Fitting a nanobody to an Aliarcobacter winged helix-turn-helix domain

This site is crowded with charged side chains, with a few aromatic and aliphatic ones among them. The chemical problem is to cover the greasy parts while replacing the hydrogen bonds that polar groups lose when water is displaced. The target is a winged helix-turn-helix domain-containing protein from Aliarcobacter, and the binder is a nanobody.

Target sequence: MKSKRSKSQKAQIKEWLEDGLEIDFWKAVEYFKCRSLPQRVEELRKEGLKIKTKYEDGTRCATYYLEKEANAK

Starting nanobody: QVQLQESGGGLVQPGGSLRLSCAASGLDISYYVVSWYRQAPGKERELVATTGLSGRSIQYADSVKGRFTISRDNAKNTVSLQMNSLKPEDTAVYYCNLFRVSDDSNESYWGQGTQVTVSS

Computed backbone of the complex, before any changes:
């Protein structure tokens, strides 16, 4: 018998990004207990999400976000 | 013209509650991530809470977790911050911020702020 499960780390990160929020390693650990953010991002990219990467000045930590089309209406 | 109008600030005793509101005009907030920031005199502006486009993804500063609740009503074009169990260290000007990422440019709008004072 299987109990009801919470969303996977990938699903939670997907929802976060689709909701317009950015994510880095520290947020992934804090909010989703995910220590493998680059792998989850790669999986999501393979599913078709247009995830961009940026780096803040003075940091080696990648920040990921979804690109949205600017001209929506 | 885009305008953000914060309201709901005031003077309250420690342990009290306030509800801040941010009303937007000239744009549709459903396209923006909405955040509340605060700035006390002599300190840097700090993030308090953020709600994503749908309102389902939410993050809070550690100092306010469990006491503050951010919510958005896209139909009314407003965002609210319910502040409970207020402490003197919550005293600050509170600002709403609308933000979205586009290609090479980010859109960001700020309100003028509303003062919250927690003192006996």
């Amino acid at each position: 018998m299987k109990s009801k499960r919470s969303k996977s780390q990938k699903a939670q990160i997907k929802e976060w990004l689709e909701d317009g929020l950015e994510i880095d390693f520290w947020k992934a650990v804090e909010y989703f207990k995910c220590r493998s953010l680059p792998q989850r991002v790669e999986e999501l990219r393979k599913e078709g999400l247009k995830i961009k990467t940026k780096y803040e000045d003075g940091t080696r930590c990648a920040t990921y976000y979804l690109e949205k089309e600017a001209n929506a209406k | 013209q885009v305008q953000l109008q914060e309201s709901g600030g005031g003077l309250v005793q420690p342990g009290g509650s306030l509800r801040l509101s941010c009303a937007a005009s000239g744009l549709d907030i459903s396209y923006y991530v909405v955040s509340w920031y605060r700035q006390a005199p002599g300190k840097e502006r700090e993030l308090v809470a953020t709600t994503g486009l749908s309102g389902r993804s939410i993050q809070y500063a550690d100092s306010v977790k469990g006491r503050f609740t951010i919510s958005r009503d896209n139909a009314k074009n407003t965002v609210s911050l319910q502040m409970n169990s207020l402490k003197p260290e919550d005293t600050a000007v509170y600002y709403c911020n609308l933000f979205r990422v586009s290609d090479d440019s980010n859109e960001s709008y700020w309100g003028q702020g509303t003062q919250v004072t927690v003192s006996s």

All structures and binding outcomes here are computational estimates, and none has been measured. Numbering runs sequentially along each chain, without an antibody scheme. Mutations are always in the binder, and each candidate is built on and compared with the baseline, the best design so far.

1. The first candidate combines V33N and S57R. Val33 in CDR1 rests against target Gly20 and Leu21, while Ser57 in CDR2 contacts target Trp16 and Leu21 and hydrogen-bonds to Asp19. The pair is a predicted loss for binding. No reliable pose emerges, and either mutation could be responsible.

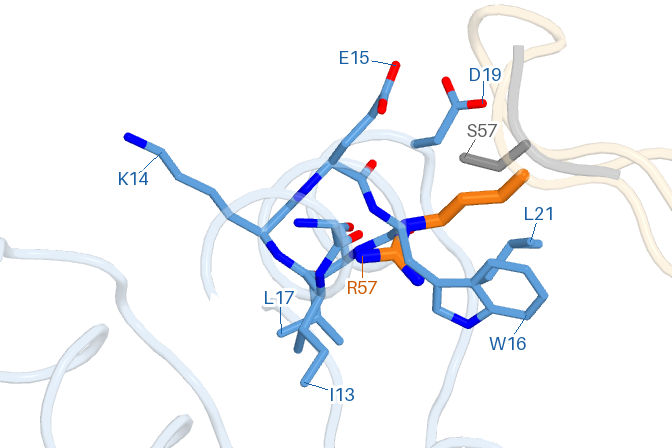
S57R laid onto the earlier pose near target Glu15, Trp16, Asp19 and Leu21, with the old side chain gray, the new one orange and target residues blue. Here and below, any dashes link polar atoms that lie close in one sampled model; the discussion ignores those that don't recur across predictions.

2. L53Y replaces a CDR2 leucine that lies against target Asp19 and bonds to it through the backbone. Predicted binding moves upward. Tyr53 keeps that bonding and also covers target Gly20, plausibly because a flat ring fits well over a residue with no side chain. An unfavorable approach of binder Asp103 to target Glu67 also disappears. This becomes the baseline.

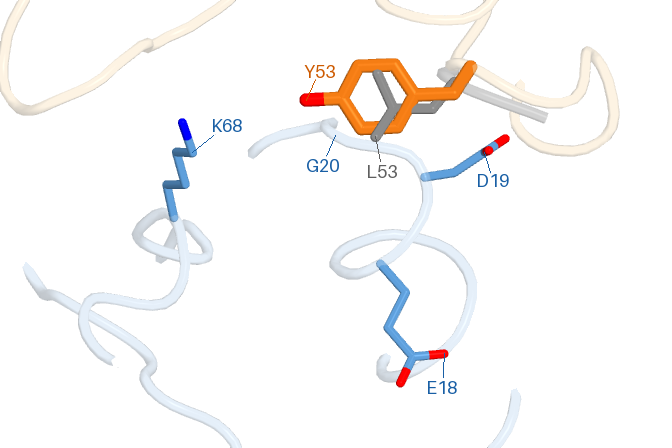
L53Y beside target Glu18, Asp19, Gly20 and Lys68.

3. S102D changes a CDR3 serine that only grazes target Lys68. Given this mutation, the nanobody is predicted to bind no differently. Asp102 finds no lasting contact, despite the nearby positive charge, so Ser102 stays.

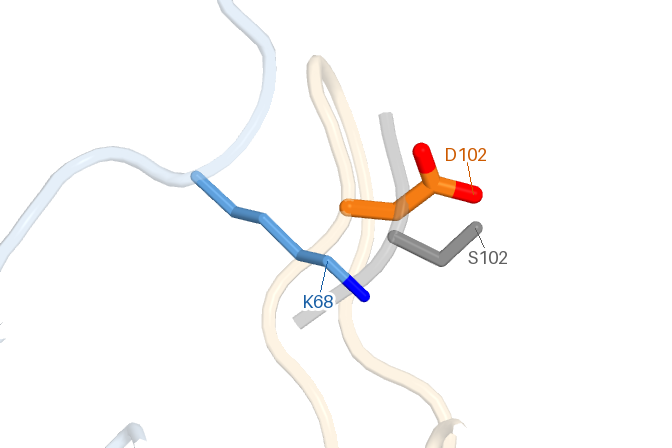
S102D near target Lys68.

4. Next come Y53W and S57G. Tyr53 covers target Asp19 and Gly20, and Ser57 touches Trp16, Asp19 and Leu21. This variant's modelled binding is far weaker than the baseline's, and it has no dependable pose. The indole may be too large, or glycine may remove useful contacts and loosen the loop; the effects cannot be separated.

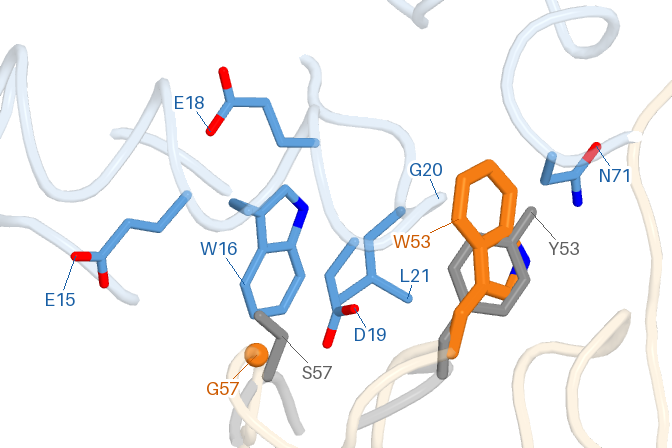
Y53W and S57G near target Trp16, Asp19, Gly20 and Leu21.

5. S54Y replaces a serine whose backbone and hydroxyl hydrogen-bond to target Asp19. It is expected to lower affinity. The complex no longer settles convincingly, perhaps because tyrosine holds its hydroxyl too far out to do serine's job.

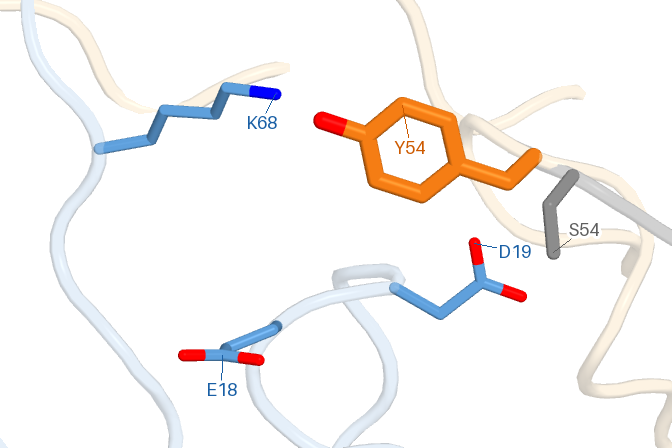
S54Y near target Glu18, Asp19 and Lys68.

6. S102H returns to the serine brushing target Lys68. It yields a tighter predicted binder. His102 rests on target Ala70, binder Tyr31 meets Lys68, and binder Val101 gains contact with Glu67 and a backbone bond to Lys68. The ring seems to help seat CDR3 along this loop, which aspartate did not. His102 is carried forward.

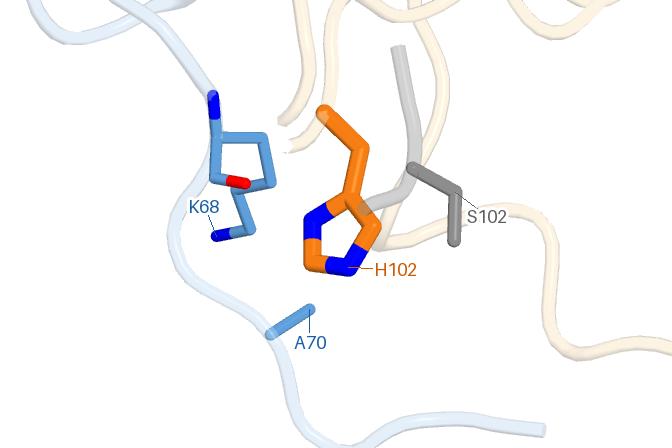
S102H beside target Lys68 and Ala70.

7. This candidate pairs G52P with V101I. Gly52 skims target Asp19 and Leu21; Val101 contacts Tyr65 and Glu67 and bonds to the Lys68 backbone. Together they are a large computed loss for binding, leaving no trustworthy pose. Proline could distort CDR2 beside its Asp19-binding residues, though isoleucine may contribute.

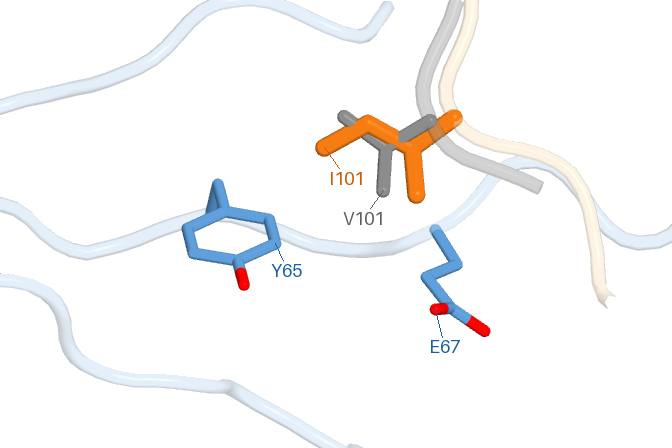
V101I laid onto the earlier pose beside target Tyr65 and Glu67.

8. I58T and V101H alter an isoleucine lightly touching target Trp16, Leu21 and Tyr31, and the valine against Tyr65 and Glu67. The predicted direction for binding is upward. Thr58 remains peripheral, while His101 preserves valine's contacts and adds a hydrogen bond to target Glu22. That bond is a plausible cause, although this pair alone cannot establish it. Both mutations enter the baseline.

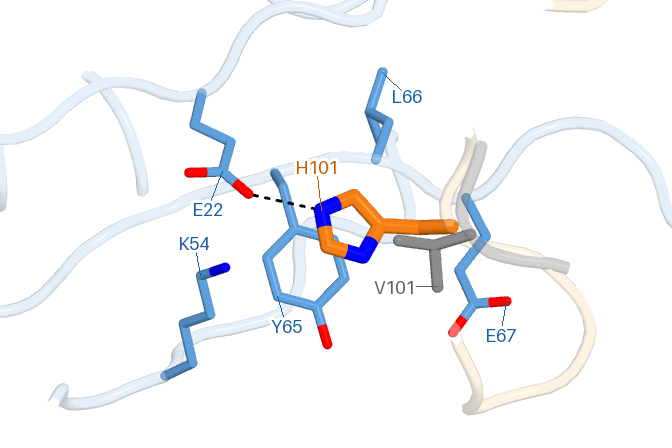
V101H among target Glu22, Tyr65 and Glu67.

9. S57R now appears alone, replacing the serine against target Trp16, Asp19 and Leu21. With it, the nanobody is expected to bind about as well as before. Arg57 gains a salt bridge to target Glu15 but loses the Leu21 contact and the side-chain bond to Asp19, apparently an even trade. Ser57 stays. This casts suspicion on V33N in the first candidate, though the background has changed.

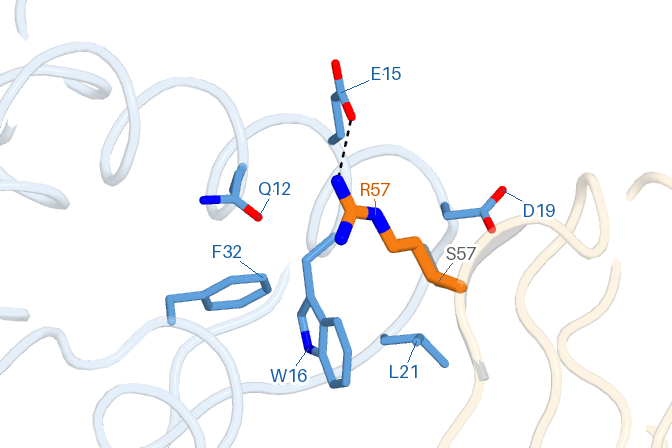
S57R near target Glu15, Trp16, Asp19 and Leu21.

10. V33T and Q59I change the valine on target Gly20 and Leu21 and a glutamine against Trp16. The variant's computed binding is stronger than the baseline's. Thr33, shaped much like valine, keeps the same contacts. Ile59 touches target Leu21 and Lys27 as well as Trp16, and the backbone of binder His102 now bonds to target Glu67. Better hydrophobic coverage is a reasonable explanation, but neither mutation is isolated. Both are kept.

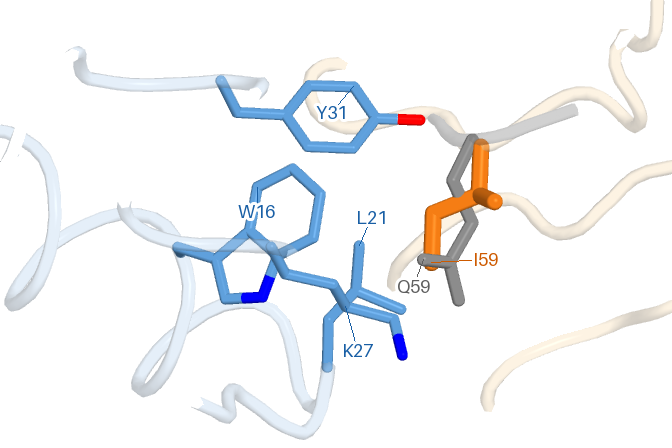
Q59I among target Trp16, Leu21, Lys27 and Tyr31.

11. Here the mutations are T51K and R100L. Thr51 grazes target Leu21, while Arg100 lies along Lys68 and hydrogen-bonds to Asn71 and the Glu69 backbone. The pair is expected to lower affinity sharply. Leu100 retains only the Lys68 contact, Lys51 remains marginal, and binder His102 loses its Glu67 bond. Removing arginine's hydrogen-bond donors probably hurts, but the lysine may too.

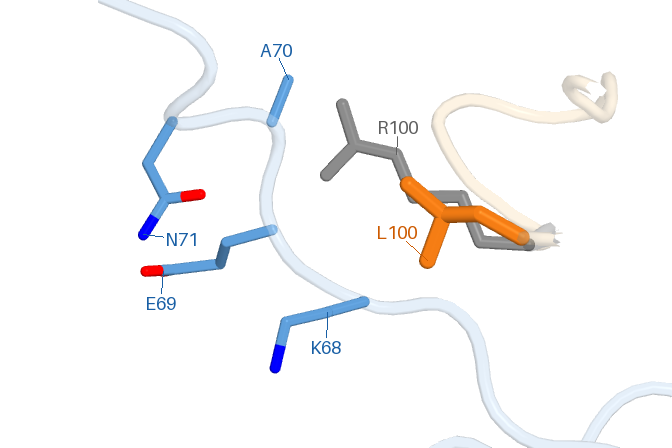
R100L near target Lys68, Glu69, Ala70 and Asn71.

12. G55S adds a side chain to a CDR2 glycine that scarcely meets target Asp19. It yields a much looser binder in the model. Ser55 still hardly touches the target, but its neighbors shift. Binder Arg56 gains contacts with Glu15 and Asp19, Ser57 loses its side-chain bond to Asp19, and Ile59 leaves Leu21 and Lys27. The turn may need a backbone shape that favors glycine.

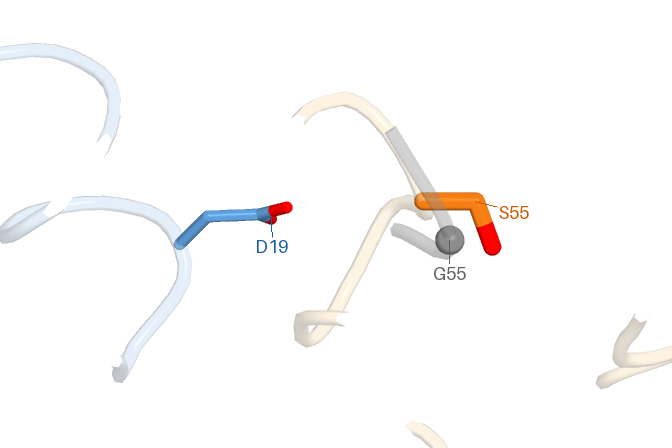
G55S near target Asp19.

13. T51I changes the threonine at the fringe of target Leu21. It is predicted to be binding-neutral. Ile51 makes equally little contact, so its extra hydrophobicity seems to go unused. Thr51 stays.

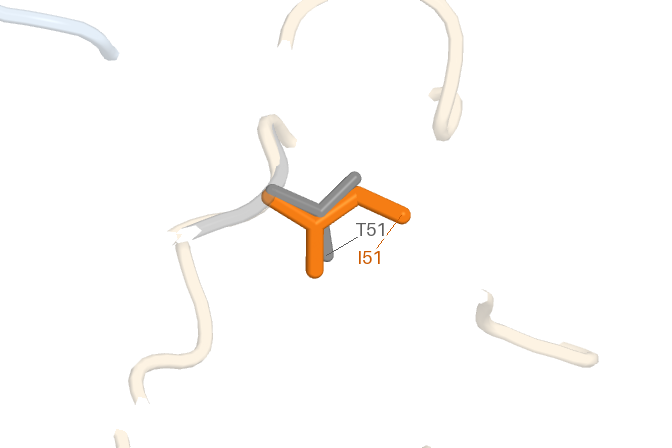
T51I, with no target residue close enough to be drawn.

14. S54K and S105N replace a serine bonded to target Asp19 and another just brushing Glu67. Predicted binding moves steeply downward. Lys54 keeps only the backbone bond, and Asn105 has no stable contact. Binder Ser57 also loses its side-chain bond to Asp19, although Arg56 gains a backbone one. As with S54Y, losing the short hydroxyl is the likely problem, but S105N cannot be cleared.

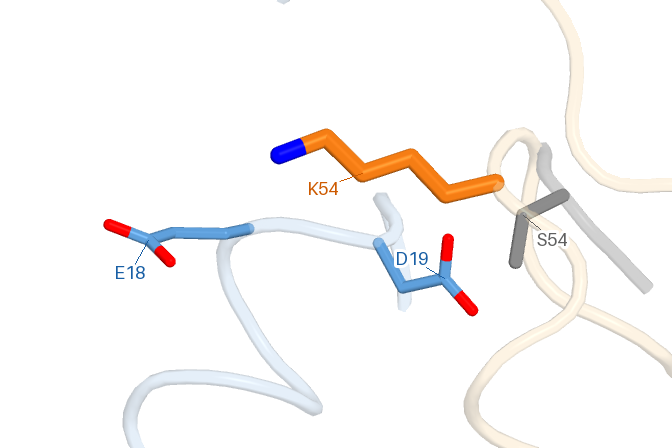
S54K near target Glu18 and Asp19.

15. H101V reverts the histidine that contacts target Tyr65 and Glu67 and bonds to Glu22 and the Lys68 backbone. Given valine again, the nanobody is predicted to bind worse. The Glu22 bond goes while this position's other contacts survive, and binder His102 swaps its Glu67 bond for one to the Ala70 backbone. This isolates a benefit of His101, probably from its polar ring reaching Glu22.

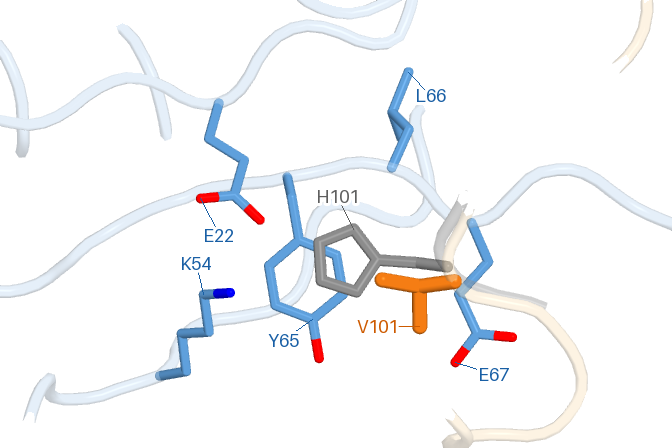
H101V among target Glu22, Tyr65 and Glu67.

16. F99H and H101I change a phenylalanine grazing target Glu22 and the histidine bonded to it. This variant's modelled binding is weaker than the baseline's. His99 finds no steady partner. Ile101 preserves the packing and backbone bond but cannot hydrogen-bond to Glu22, and binder His102 again loses its Glu67 bond. That echoes valine, though F99H may contribute.

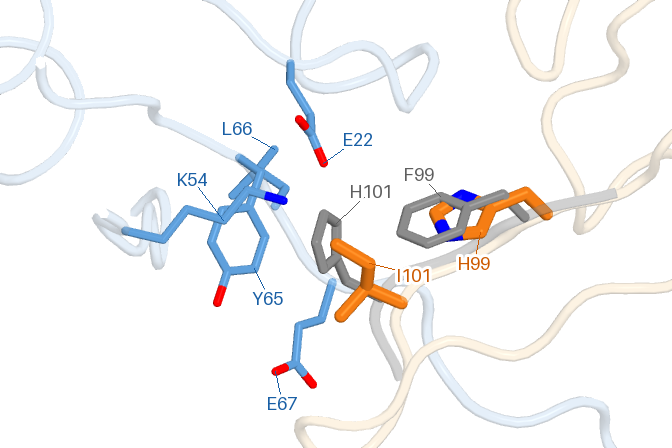
H101I and F99H near target Glu22, Tyr65 and Glu67.

The best design is candidate 10, carrying V33T, L53Y, I58T, Q59I, V101H and S102H. It has a confidently modelled interface and is predicted to bind far better than the start.

Final nanobody: QVQLQESGGGLVQPGGSLRLSCAASGLDISYYTVSWYRQAPGKERELVATTGYSGRSTIYADSVKGRFTISRDNAKNTVSLQMNSLKPEDTAVYYCNLFRHHDDSNESYWGQGTQVTVSS

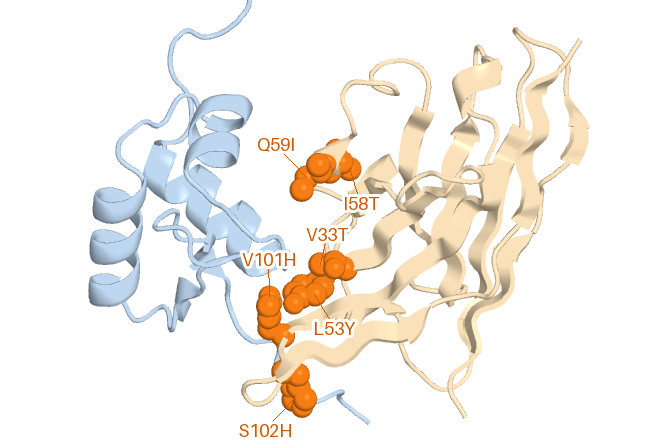
The whole final complex, with the target pale blue, the binder pale orange and side chains that differ from the start as orange spheres.

So what does this target want? Around its Asp19, the predictions favor a compact CDR2 with short hydroxyl donors at Ser54 and Ser57, although arginine is tolerated at 57, and with Gly55 preserved. They favor aromatic Tyr53 over target Gly20. The best design also covers the Trp16 and Leu21 patch with nonpolar Ile59 and small, branched Thr33, which were only assessed together.

In CDR3, the predictions favor side chains that both pack and hydrogen-bond: His101 reaching target Glu22, His102 along the Glu67 to Ala70 loop, and probably Arg100 reaching Glu69 and Asn71. They argue against long or bulky residues at 54, serine at 55 and purely aliphatic residues at 101. Asn33, Lys51, Pro52, Trp53, Gly57 and Leu100 deserve caution, though each appeared only in a pair. Simply adding a complementary charge brings no predicted gain in these candidates.